Q: The target is a STAS domain-containing protein from Thiocapsa, and the binder is an 89-residue minibinder built mainly from three helices. How does the starting design sit on the target?
Target sequence: MFASRQILNLELEEVDELAIIRLPDSQLTRLERDGFKTEMINIIGRGYRFFILDLSAVRFIDISALGAILSLLNTIGPNGRMVVCGLNHLLEDVFRLTNLNRVIEIQPDLAHARQALQAD
Starting design: SDDFDDDIFEAFEELIEQIISNGDGLEEGLDVLKGFKKYAKIYKKYFKEELEEDPDDEEARENLEDAIEDIKLLRRMIDEYEELEEEEQ

Here is the predicted structure of the unmutated complex.
Amino acid sequence: MFASRQILNLELEEVDELAIIRLPDSQLTRLERDGFKTEMINIIGRGYRFFILDLSAVRFIDISALGAILSLLNTIGPNGRMVVCGLNHLLEDVFRLTNLNRVIEIQPDLAHARQALQAD
Amino acid sequence: SDDFDDDIFEAFEELIEQIISNGDGLEEGLDVLKGFKKYAKIYKKYFKEELEEDPDDEEARENLEDAIEDIKLLRRMIDEYEELEEEEQ
Repeated sequence: MFASRQILNLELEEVDELAIIRLPDSQLTRLERDGFKTEMINIIGRGYRFFILDLSAVRFIDISALGAILSLLNTIGPNGRMVVCGLNHLLEDVFRLTNLNRVIEIQPDLAHARQALQAD
Repeated sequence: SDDFDDDIFEAFEELIEQIISNGDGLEEGLDVLKGFKKYAKIYKKYFKEELEEDPDDEEARENLEDAIEDIKLLRRMIDEYEELEEEEQ
């Protein structure tokens, strides 16, 4: 029996208090969720204040993975900030339809996400 | 069901309660759940079509099975919140 968790290879770039995390996989689903959440909690524990989650390679996110992203907002807390960027057109519509765009900051791409965090 | 499904249910329940607390009300919370159910049906169809093209695609099969379970979970949550809405009338 193989392990129930999948190993997820996050790409991390660090700039001062900013962590930029890129998911290279095309899917973020229940299969990848626990690995993703574990790695993100580890990164959050390193003391960054600002996080960019770059989902530009991702084509699909299921509801369990969306729940994991929401829980990471709570883990970051009120003194931190997370921006999601790079959503394809379908996923942008999903975030709008589900009202997740009201609780998760979304920018079109990495460049806009960097600018949004600099405007602080 | 397993503990992860229960944890996801609790996370969505917390999100819905936060929306209601901000003055949007129970109807807005139901709209969020219904939106998630619409999305789950979209990716169910996607993976079903991938399996029709490649019946040996085990990842697509697992994603399809998970989509079916997600829809069942969301249906149960919607039913529960609709009962609360009816009692307020």

A: All three helices reach the target. Binder F36, on helix 2, lies among target residues I63, L66, T98 and L100, with binder Y39 and Y43 nearby. Helix 1 adds F12 against I63 and L15 against L70 and V103. Charged pairs surround this greasy centre: binder E28 with target R102, and binder D5, D66 and D70 with target R30. The structures and binding effects discussed here are computed, not measured.

Q: Trial 1 joins two helix 2 mutations, F36T/Y43K. F36 fills the greasy patch just described, while Y43 packs on F60 and D62 and its side chain H-bonds to the backbone of I63. What happens?

A: The double mutant scores below the starting design, which stays the reference. Neither new side chain can be placed with confidence, so the new contacts are unclear. A likely reason is that threonine is too small and lysine too charged to replace two aromatic rings, though the pair can't be separated here.

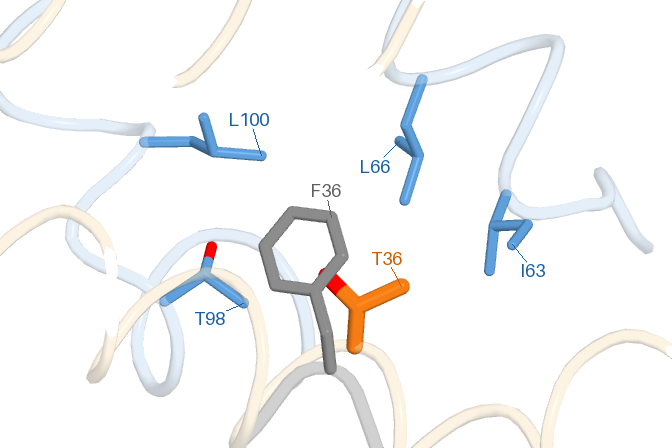
F36T beside target residues I63, L66, T98 and L100, with the old side chain in gray, the new one in orange and the target in blue. These views use one predicted model apiece and draw its polar contacts as dashes; the text counts only contacts that most of the models share.

Q: Trial 2 is N63H, on helix 3. N63 makes an H-bond to target Q27. Does histidine change much?

A: It is predicted to boost binding by a large margin, and N63H is carried forward in the new reference. H63 keeps the H-bond to Q27 and also packs on T29, while binder E59 gains its own H-bond to Q27. Histidine's larger ring probably covers more of the target while staying polar enough for Q27.

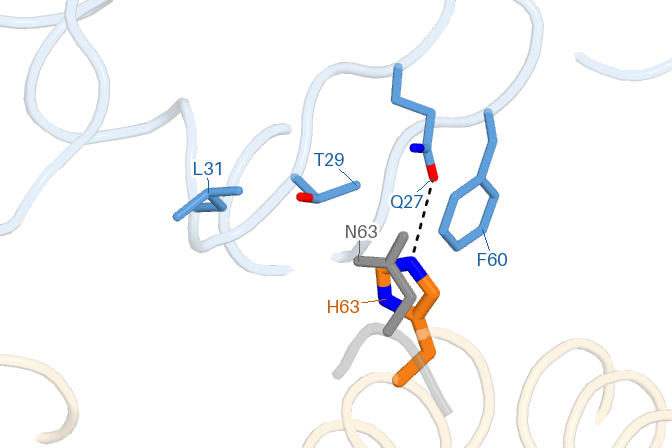
N63H near target residues Q27, T29, L31 and F60.

Q: Trial 3 combines Q18D on helix 1 with D66F on helix 3. Q18 has no steady contact with the target. D66 packs on R30 and forms a salt bridge with it, but also sits close to the like-charged D62. How does the pair fare?

A: It outperforms the reference in silico, so both mutations are kept. D18 still has no steady contact. F66 packs on R30 and L31, and binder E69 now forms a salt bridge with R30, while D5 loses its own. The ring may help by covering L31 and taking a negative charge away from D62, but Q18D isn't tested separately.

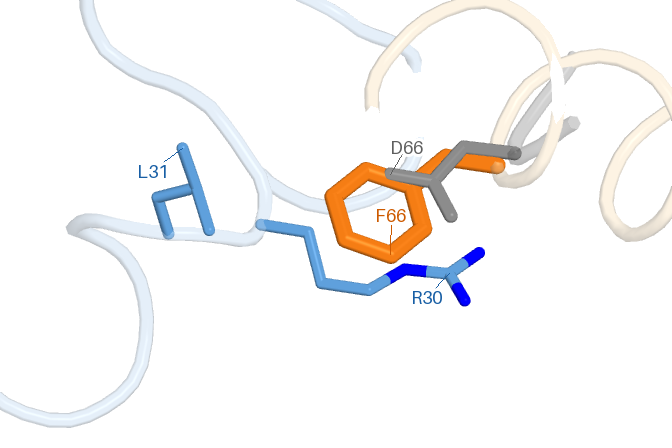
D66F beside target residues R30 and L31.

Q: Trial 4 is A11L on helix 1, where the small A11 packs on L70 and S71. Is there room for a bigger greasy side chain?

A: The prediction is worse binding, and the reference stands. L11 touches G67 and S71, but contacts are lost around it: D7 no longer pairs with K37, F12 leaves L70 and L15 leaves V103. The added bulk probably disturbs a closely packed stretch of helix 1.

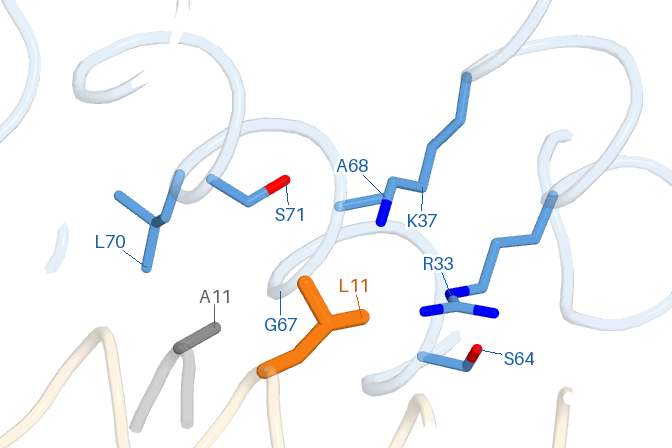
A11L near target residues K37, G67, L70 and S71.

Q: Trial 5 is E62D on helix 3. E62 carries a negative charge but makes only marginal contact with L31. Does shortening it matter?

A: Hardly: the mutation is predicted to be neutral, and the reference is unchanged. D62 in the binder also only grazes L31. With the charge kept and so little contact to begin with, there is probably little to gain or lose.

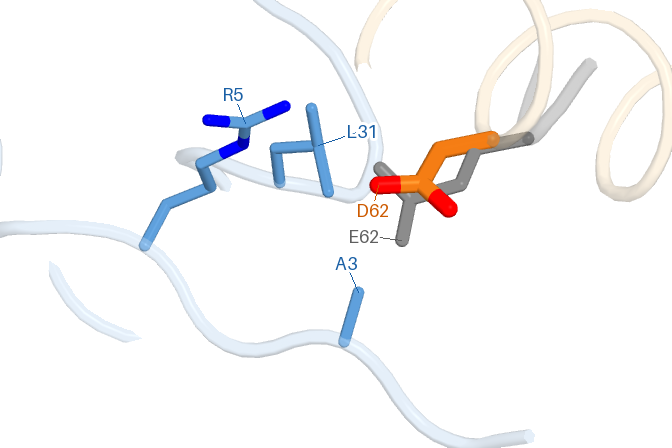
E62D in the binder, near target residues A3, R5 and L31.

Q: Trial 6 pairs E28N with F36Y, both on helix 2. E28 holds a salt bridge with R102, and F36 packs on I63, L66, T98 and L100. What does the model say?

A: This pair scores far below the reference and isn't adopted. N28 has no steady contact, and Y36 keeps only T98 and L100. On helix 1, F12 loses L70 and L15 loses V103. Asparagine has no charge to offer R102, which probably contributes, but this trial alone can't divide the blame.

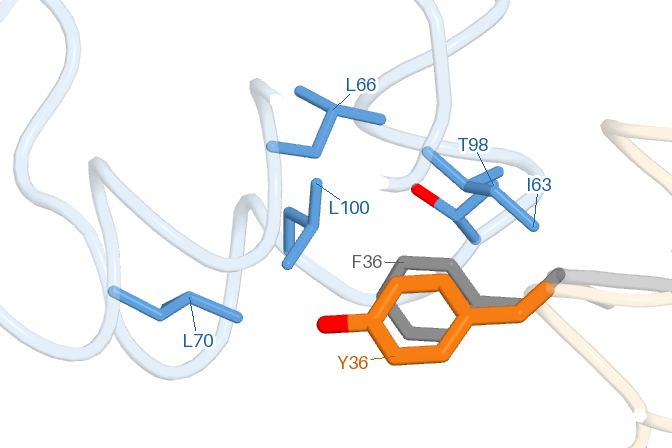
F36Y, from the double mutant, near target residues I63, L66, T98 and L100.

Q: Trial 7 tests F36Y alone, leaving E28 and its salt bridge in place. How does tyrosine do in the same greasy pocket?

A: It underperforms in silico, though by less than the double mutant, so F36 remains in the reference. Y36 packs on I63 and T98 but loses L66 and L100. The added hydroxyl is polar and probably sits poorly among greasy neighbours. The gap between the two trials suggests that losing E28 carries a further cost.

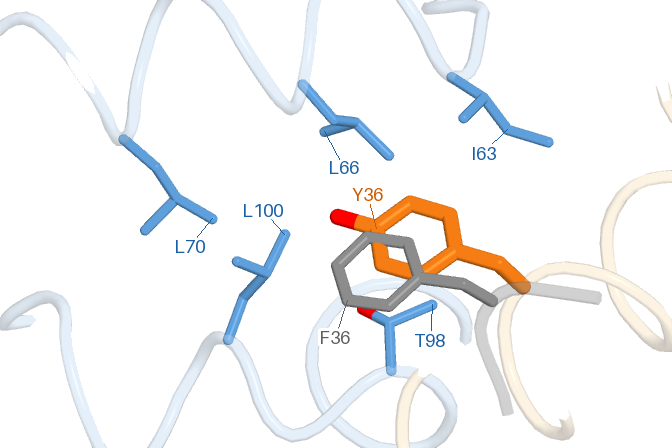
F36Y as a single mutation, beside target residues I63, L66, T98 and L100.

Q: Trial 8 returns to helix 3 with F66L. F66 packs on R30 and L31. Is any greasy residue enough here?

A: Apparently not, since leucine is predicted to diminish binding, and F66 stays. L66 in the binder still packs on R30 but no longer on L31. Its smaller, non-aromatic side chain probably covers less of this edge.

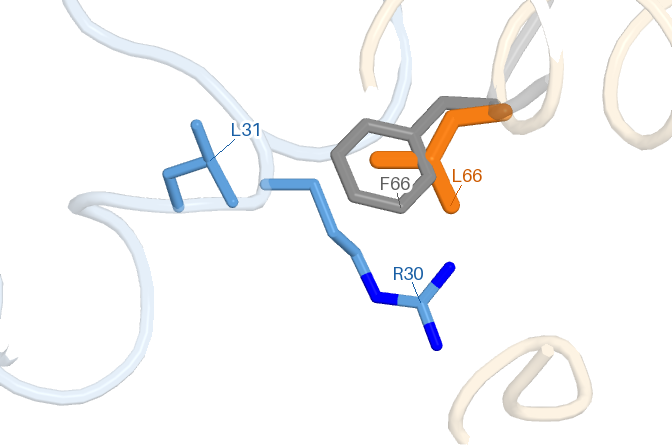
F66L near target residues R30 and L31.

Q: Trial 9 is D70M, also on helix 3. D70 pairs with R30 and packs on I63, but lies close to the like-charged D62. Would an uncharged, greasy side chain suit the spot?

A: It is predicted to be strongly deleterious, and the reference holds. M70 has no confidently placed position, so its contacts can't be read. Methionine can't form the salt bridge with R30, and that loss probably outweighs any relief from D62.

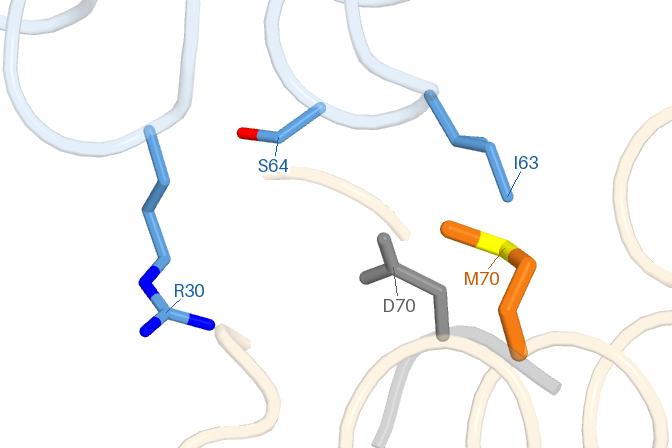
D70M near target residues R30, I63 and S64.

Q: Trial 10 changes two helix 2 aromatics at once, F36D/Y39L. F36 sits in its greasy patch; Y39 packs on I63, L66 and V94, and its side chain H-bonds to the backbone of I61. What follows?

A: The result falls far below the reference, which is retained. The binder settles in a different pose, where D36 pairs with R30 and its side chain H-bonds to the backbone of I63 and S64, but it also sits close to D62. L39 packs only on D62. A charge in place of F36 probably disfavours the original greasy packing, although the two mutations can't be separated.

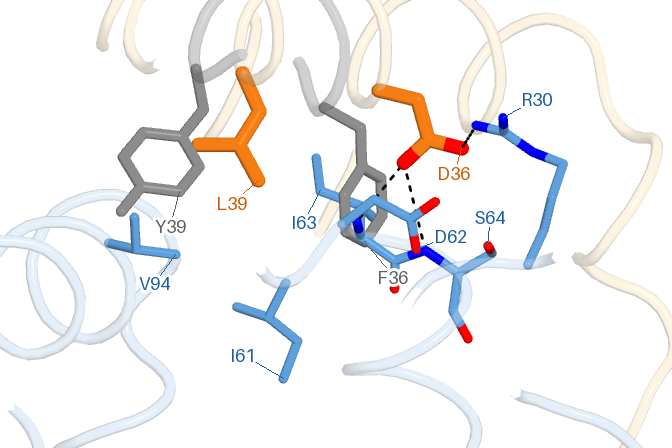
F36D and Y39L near target residues R30, I61, D62, I63 and V94, with the old binder laid onto the new pose.

Q: Trial 11 is E28L/D70N. E28 pairs with R102, while D70 pairs with R30 and packs on I63. Can the binder do without both charges?

A: The model predicts worse binding, so neither mutation is kept. L28 packs on R102 and V103, N70 only skims I63, and binder D31 picks up a salt bridge with R102. Even so, F12 loses I63 and Y43 loses its H-bond. Removing two negative charges that face arginines is a plausible cause, with each one's share unknown.

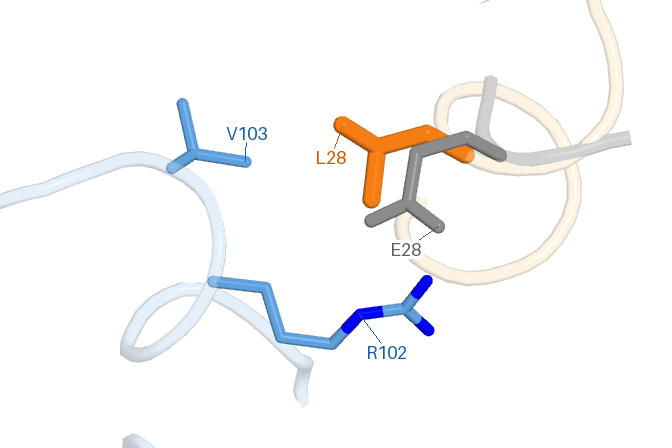
E28L near target residues R102 and V103, with the old binder laid onto the new pose.

Q: Trial 12 joins I8L on helix 1 with Y43I on helix 2. I8 only brushes R33 and S64. Y43 packs on F60, D62 and I63, and its side chain H-bonds to the backbone of I63. How does this swap turn out?

A: It scores above the reference, and both mutations are carried forward. L8 now packs on I63, and I43 keeps F60 and D62 but gives up the H-bond. D5 regains its salt bridge with R30, and Y39 reaches T98. Better greasy contact from L8 may make up for the lost H-bond, but the two effects aren't isolated.

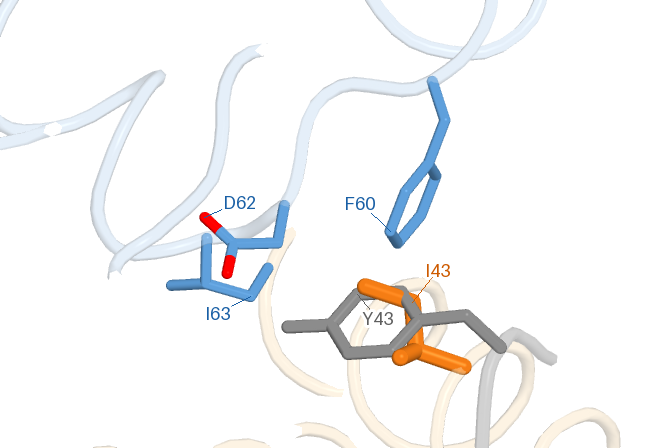
Y43I near target residues F60, D62 and I63.

Q: Trial 13 is Y39N. In the current reference, Y39 packs on I63, L66, V94 and T98, and its side chain H-bonds to the backbone of I61. Is that H-bond the main thing?

A: It doesn't seem to be. The mutant is predicted to bind far worse, and Y39 stays, even though N39 keeps the H-bond to I61 and still packs on V94. It loses I63, L66 and T98, so the broad aromatic ring probably matters as much as the polar group.

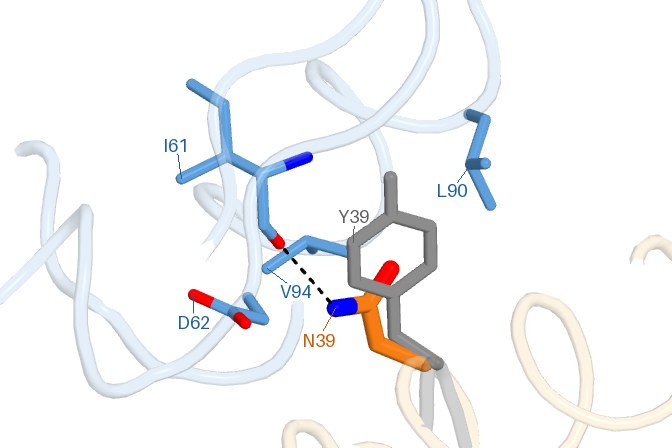
Y39N near target residues I61, D62, L90 and V94, with the old binder laid onto the new pose.

Q: Trial 14 is I19L on helix 1, where I19 has no steady contact with the target. Does swapping one greasy residue for another register?

A: The score is about level with the reference, which is kept as it is. L19 doesn't touch the target steadily either. A few contacts shift elsewhere, with I43 gaining I63 and F12 losing it, but they don't point to a clear effect.

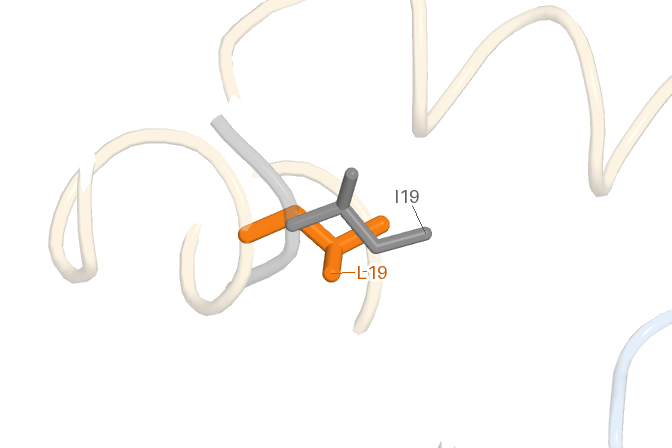
I19L, with no target residue close enough to be drawn.

Q: Trial 15 combines D5Q, in the loop before helix 1, with F66M on helix 3. D5 forms salt bridges with R30 and R33, and F66 packs on R30 and L31. What do the predictions show?

A: The pair lands far below the reference and is set aside. Q5 has no steady contact, M66 keeps R30 but not L31, and H63 loses L31 as well. Glutamine is uncharged and can't form salt bridges with the arginines, which probably hurts, but F66M may share the cost.

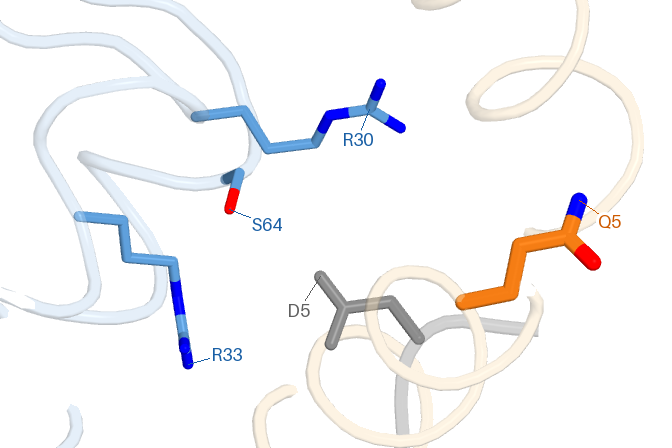
D5Q near target residues R30, R33 and S64.

Q: Trial 16 is D24L/V32S. D24, in a loop, has no steady contact, and V32 on helix 2 packs on N99. Do these edge positions matter?

A: Together they are predicted to be neutral, so the reference doesn't change. L24 barely reaches R102. S32 still packs on N99, and its side chain H-bonds to the backbone of T98, while Y39 loses its contact with T98. The gain and loss may roughly cancel, though the contacts don't settle it.

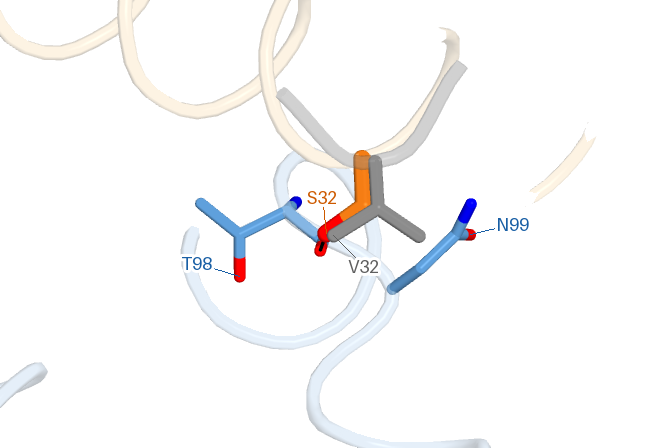
V32S near target residues T98 and N99.

Q: Which design is the overall best, and how does it sit?

A: It is the reference left by trial 12, carrying I8L, Q18D, Y43I, N63H and D66F, and it is predicted to bind far better than the starting design.
Final design: SDDFDDDLFEAFEELIEDIISNGDGLEEGLDVLKGFKKYAKIIKKYFKEELEEDPDDEEAREHLEFAIEDIKLLRRMIDEYEELEEEEQ
Its modelled interface is confident. F36 and Y39 fill the centre, L8 and F12 pack on I63, and H63 and F66 cover L31. D5 and E69 pair with R30, and E28 pairs with R102.

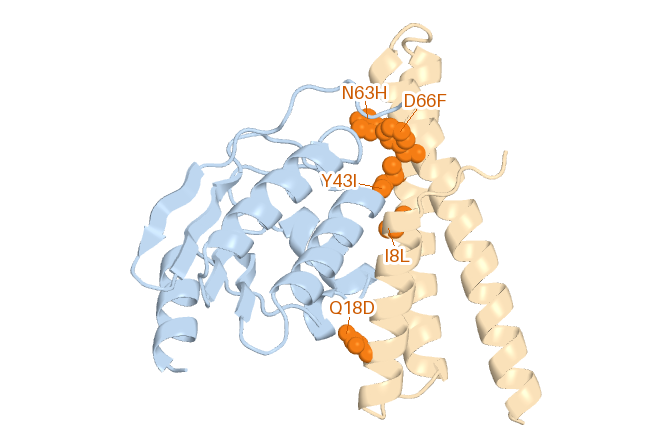
The whole final complex, with the target in pale blue, the binder in pale orange and the side chains that differ from the start as orange spheres.

Q: What, then, does this target want from a binder?

A: The predictions favor a greasy, aromatic centre on helix 2. Position 36 wants phenylalanine: threonine, tyrosine and aspartate all come with lower scores, and tyrosine does so alone. Position 39 wants tyrosine, for its ring as well as its H-bond. Position 43 appears to accept isoleucine, though that was seen only alongside I8L.

Around the centre, the target's arginines call for negative charge. Keep acids at 28, facing R102, and at 70, near R30 and I63. D5 also looks useful, though it was replaced only together with F66. On helix 3, position 66 favors phenylalanine over leucine, and histidine at 63 suits the edge formed by Q27, T29 and L31.

Avoid polar or charged replacements at 36, extra bulk at 11, and loss of the acids that face arginines. Positions with little target contact, such as 19 and 62, offer little to gain from the conservative swaps tried.